# Designing a minibinder, change by change

The target is a transglycosylase SLT domain-containing protein from Enterobacterales.

Target sequence: MYKTTTAILLCLMISKTSAADCFEQAGRDSNIDPDLLRAIAKVESGLNHLAVGKNPGRGFGIGLMQIDSQNFTHLKKFSITPEMLLDPCLNIYTGAYFLRLAVNRLGYNWDAVGAYNAGFSKSHRQDLRRHQYTSKVRHHYQNIKRK

Starting binder sequence: NDESDSEEAIRLGDEARRKYLEAQAAIAGGTDESKKAAKKFVLDMPDLFELPKGVLKEVLKVIGLEDLIPEEVWKDENFRDLIKDILKQ

All structures and binding outcomes here come from computation, not measurement.

## 1. K19Y

Lys19, in the binder's first helix, rests against the target's Glu83. What happens when it becomes an aromatic tyrosine?

Result: The design is predicted to bind far worse than the start, which remains the current lead. No reliable pose emerges to inspect, but losing a positive charge beside the acidic Glu83 may be the cause.

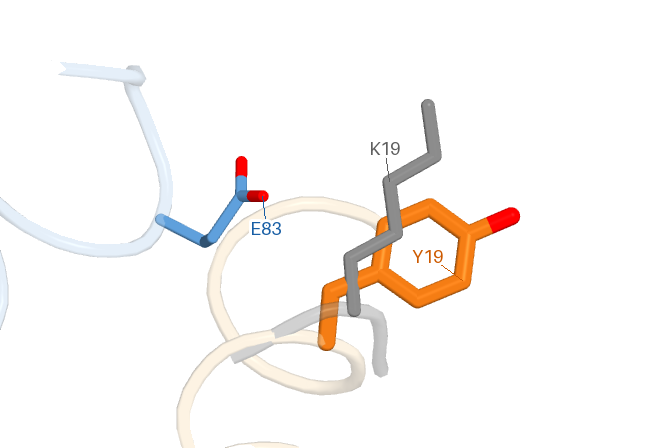
K19Y beside target Glu83, with the old side chain gray, the new one orange and the target residue blue. Each close-up shows one of several predicted models, with close polar atoms joined by dashes; only those that persist from model to model count as bonds in the text.

## 2. R17L

In the same helix, Arg17 hydrogen-bonds to the backbone of target Leu50 and touches target Leu86. How does leucine fare here?

Result: Predicted binding is far worse, with no dependable pose, and the change is dropped. Leucine's side chain cannot donate a hydrogen bond, which probably matters despite the hydrophobic neighbors.

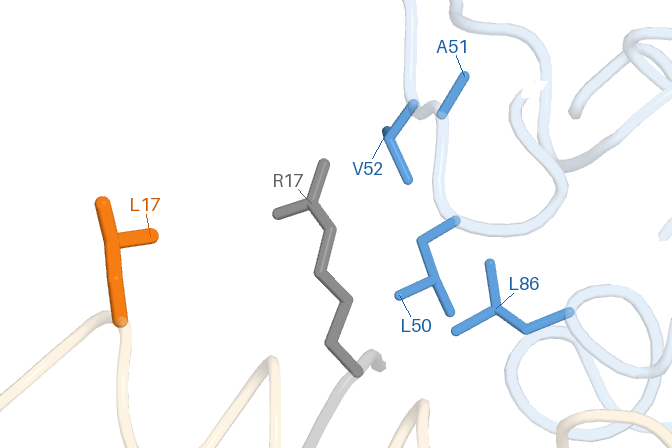
R17L laid onto the earlier design's pose, with target Leu50, Ala51, Val52 and Leu86.

## 3. Q24K

Gln24, farther along binder helix 1, makes no lasting contact with the target. What does a positive charge do here?

Result: This design is predicted to bind far worse and is set aside. Its placement on the target is uncertain, and the contacts do not explain the loss.

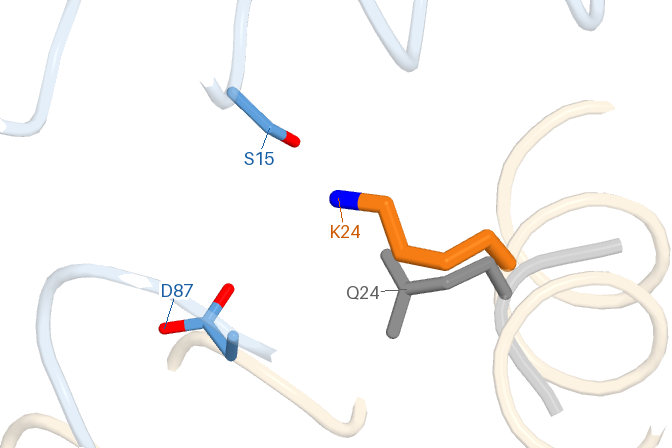
Q24K with target Ser15 and Asp87.

## 4. G13M and F41S

Gly13 in binder helix 1 grazes target Val52, while Phe41 in helix 2 lies against target Ser79. What follows from enlarging one and shrinking the other?

Result: The pair is predicted to bind far worse, gives no trustworthy pose and is discarded. Methionine might crowd the interface, or serine might sacrifice the ring's packing; the effects cannot be separated.

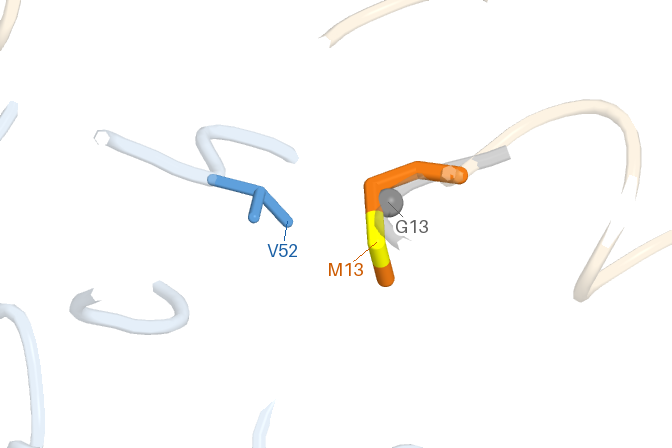
G13M laid onto the earlier design's pose, beside target Val52.

## 5. S6D

Ser6, early in binder helix 1, has no consistent target partner. Does an acidic side chain make a difference?

Result: Predicted binding is about the same, so the lead keeps serine. The new Asp6 only brushes target Lys54, perhaps too lightly for their opposite charges to help.

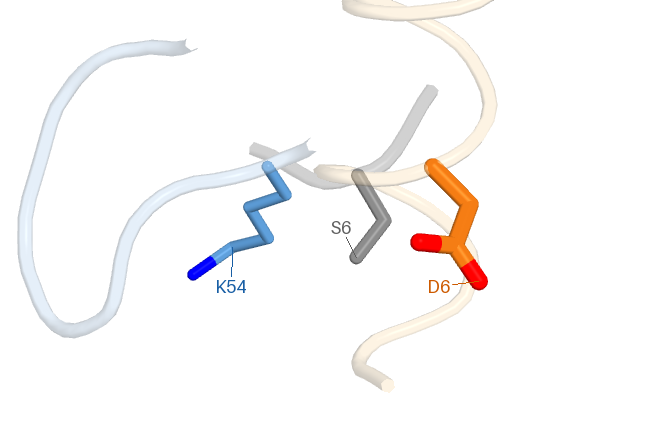
S6D near target Lys54.

## 6. A16L

Ala16 in binder helix 1 touches target Glu83. How does a larger hydrophobic side chain fit?

Result: The design is predicted to bind far better and becomes the current lead. Leu16 keeps the Glu83 contact and reaches target Ile62 and Pro82, while binder Leu12 gains contact with target Val52. Leucine probably fills space that alanine leaves empty, burying more nonpolar surface.

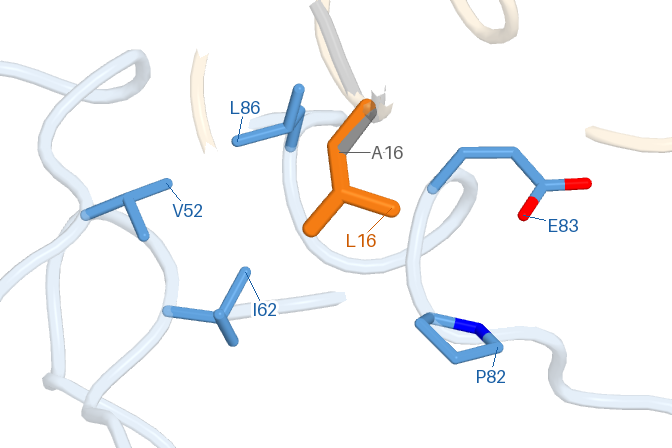
A16L among target Val52, Ile62, Pro82, Glu83 and Leu86.

## 7. I63F

Ile63 in binder helix 4 sits against target Met84. What happens with a larger, aromatic side chain?

Result: Compared with the current lead, it is predicted to bind far worse, so isoleucine stays. Phe63 touches target Ser79 as well as Met84, and binder Val59 picks up target Leu90. These added contacts do not explain the loss, though the rigid ring may fit awkwardly.

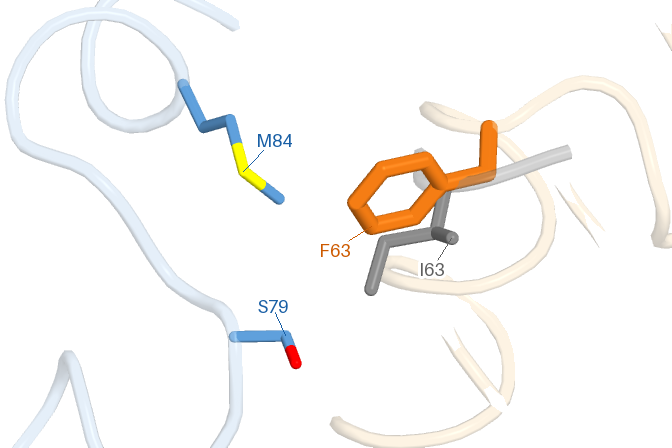
I63F with target Ser79 and Met84.

## 8. Y20I and E58N

Tyr20 in binder helix 1 contacts target Glu83, Leu86 and Asp87, hydrogen-bonding to the last. Glu58 in binder helix 4 touches target Cys89, Leu90 and Tyr93, with its negative charge near that of Asp87. What comes of replacing both?

Result: Binding is predicted to be far worse, no convincing pose forms, and neither change is kept. Losing tyrosine's ring and hydrogen bond may outweigh any relief of charge repulsion, but shortening Glu58 could also cost packing.

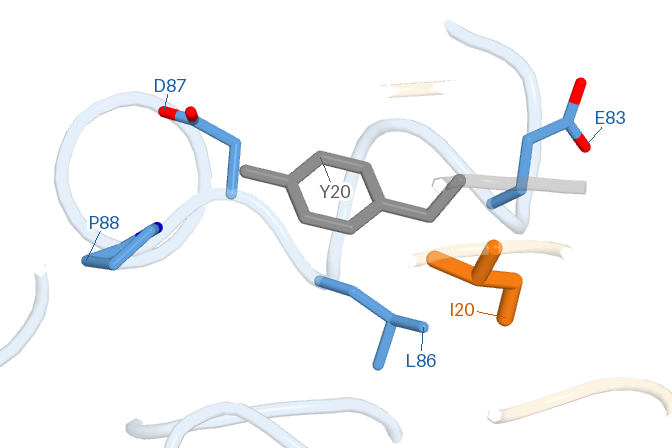
Y20I laid onto the earlier design's pose, with target Glu83, Leu86, Asp87 and Pro88.

## 9. E8G

Glu8 in binder helix 1 leans on target Phe60. What if its side chain disappears?

Result: Predicted binding hardly moves, and the lead stands. Gly8 only skims Phe60, suggesting that glutamate's contact brings little net benefit.

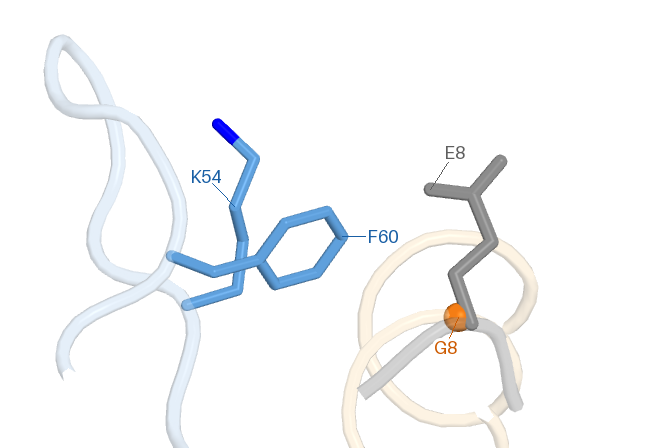
E8G with target Lys54 and Phe60.

## 10. E3D and D47E

Glu3, in the binder's opening loop, has no stable target contact; Asp47 in helix 3 touches target Phe78. Does exchanging these acids for each other matter?

Result: The design is predicted to bind about as well as the lead and is not carried forward. Glu47 still meets Phe78, and Asp3 remains unengaged, as might be expected of such similar side chains.

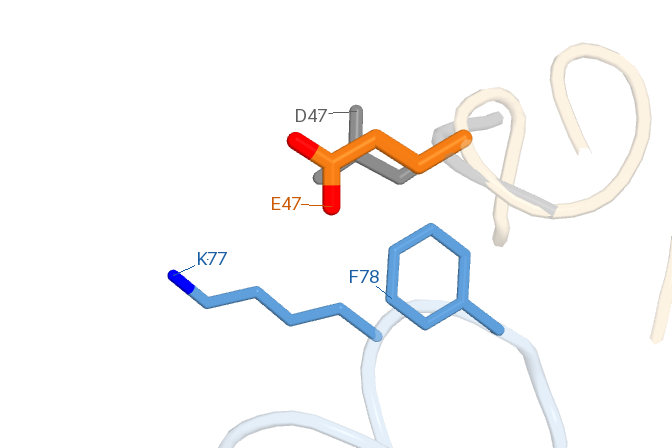
D47E with target Lys77 and Phe78.

## 11. E3D and E8F

The change at the binder's unengaged Glu3 returns, now with phenylalanine replacing Glu8, which touches target Phe60. How does this combination do?

Result: It is predicted to bind far worse, cannot be placed reliably and is dropped. Since E3D is tolerated in the previous pairing, crowding by the ring is the likelier cause, although E8F is not tested alone.

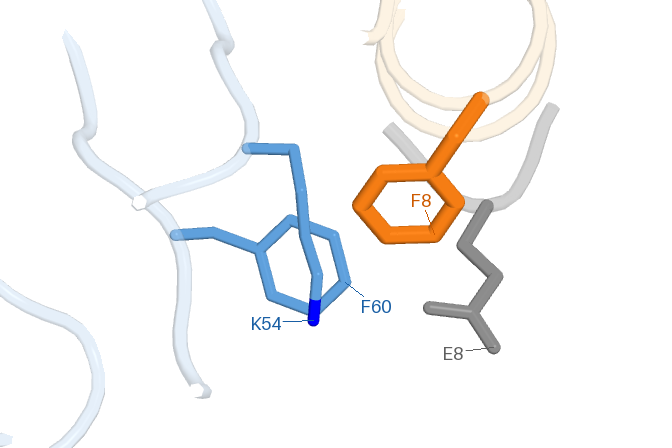
E8F laid onto the earlier design's pose, with target Lys54 and Phe60.

## 12. D2G and E8A

Asp2 in the binder's opening loop has no regular target partner, while Glu8 contacts target Phe60. What happens when both become small and neutral?

Result: This design is predicted to bind better and takes over as the current lead. Ala8 maintains contact with Phe60; Gly2 stays free of the target. Alanine may suit position 8 because it favors a helix more than glycine does, without phenylalanine's bulk. Still, either change could supply the gain.

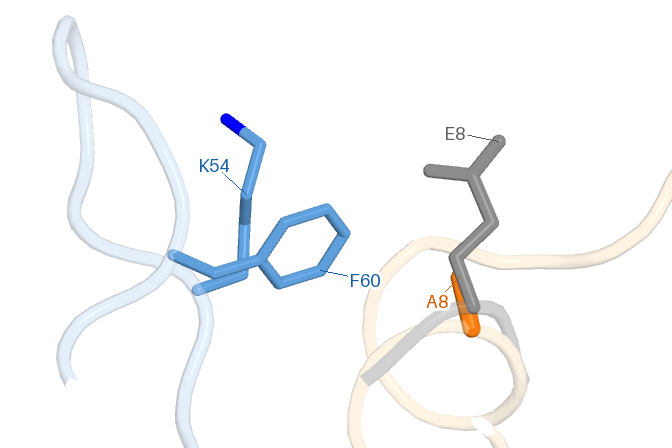
E8A with target Lys54 and Phe60.

## 13. K36E

Lys36 in binder helix 2 makes no persistent target contact. What does reversing its charge do?

Result: Predicted binding is essentially unchanged, and lysine stays. Glu36 finds no partner either, probably because it lies away from the interface.

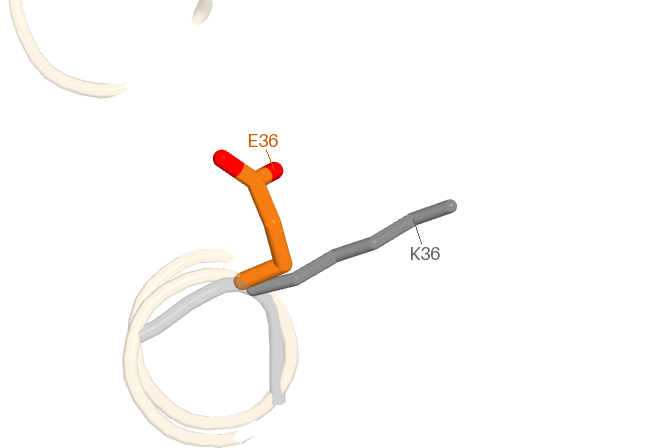
K36E, with no target residue close enough to draw.

## 14. V55L

Val55 in binder helix 4 rests on target Tyr93. How does the longer leucine compare?

Result: With leucine, the design is predicted to bind better, making it the current lead. Leu55 contacts both Tyr93 and Tyr97, a turn apart on a target helix. Its extra reach likely covers more of this aromatic surface.

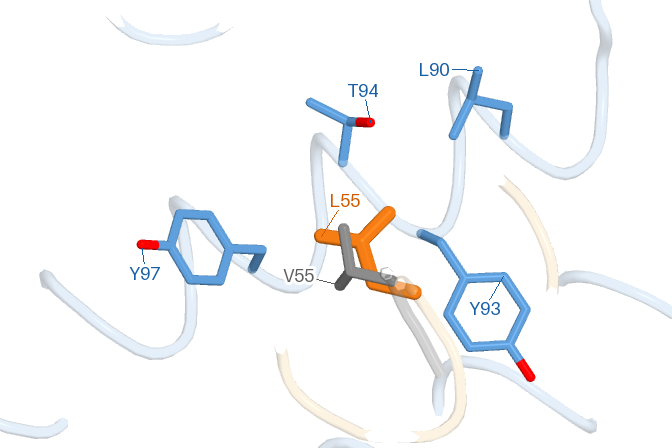
V55L with target Leu90, Tyr93, Thr94 and Tyr97.

## 15. A28I

Ala28, late in binder helix 1, has no sustained contact with the target. Does added hydrophobic bulk matter here?

Result: Binding is predicted to stay about level, so alanine is retained. Ile28 makes no lasting contact either, and apparently has little target surface to bury.

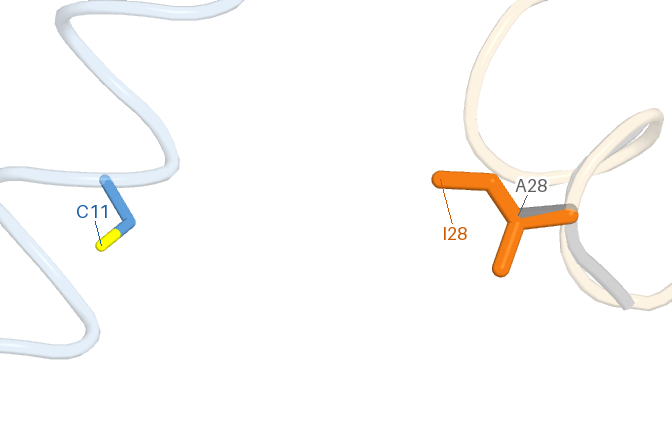
A28I with target Cys11.

## 16. D47Q

In the current lead, Asp47 of helix 3 touches target Lys77 and Phe78. What happens when neutral glutamine replaces it?

Result: The prediction shows about the same binding, and the lead is unchanged. Gln47 keeps both contacts. With aspartate, glutamate and glutamine faring alike, neither charge nor exact length seems decisive here.

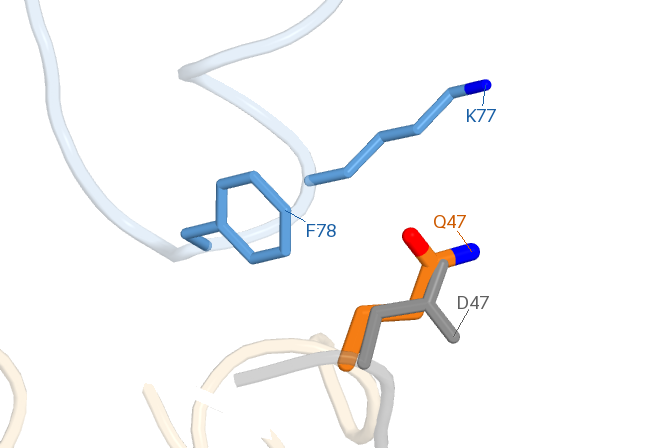
D47Q with target Lys77 and Phe78.

## What this target wants from a binder

The best design overall carries D2G, E8A, A16L and V55L. It is predicted to bind far better than the start, with a confidently modelled interface.

Final binder sequence: NGESDSEAAIRLGDELRRKYLEAQAAIAGGTDESKKAAKKFVLDMPDLFELPKGLLKEVLKVIGLEDLIPEEVWKDENFRDLIKDILKQ

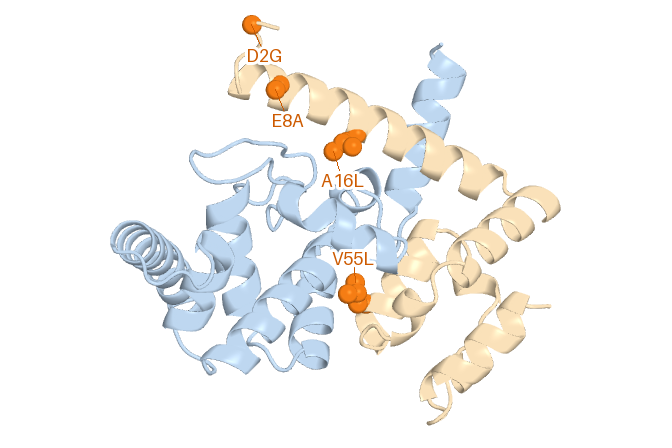
The final complex, with the target pale blue, the binder pale orange and side chains that differ from the start as orange spheres.

Along binder helix 1, the predictions favor leucine at 16, against target Ile62, Pro82 and Glu83. They also favor keeping its polar neighbors: Arg17 to hydrogen-bond with the target's Leu50 backbone, Lys19 beside target Glu83, and probably Tyr20 to hydrogen-bond with target Asp87. Binder Ala8, Ala9 and Leu12 cover target Phe60, and binder Asp5 forms a salt bridge with target Lys54, though of these only position 8 is varied.

In binder helix 4, the predictions favor aliphatic side chains: leucine at 55 across target Tyr93 and Tyr97, and isoleucine at 63 against target Met84. Binder Leu48, Leu51, Val59 and Val62, all untested, add packing around target Phe78, Ile80, Met84 and Leu90. Binder position 47 accepts each polar residue tried.

The predictions argue against aromatic rings at binder positions 19, 63 and probably 8, leucine at 17, lysine at 24, and the pairs G13M with F41S and Y20I with E58N. They favor modest aliphatic growth where nonpolar target surface is within reach, with the existing hydrogen bonds left intact.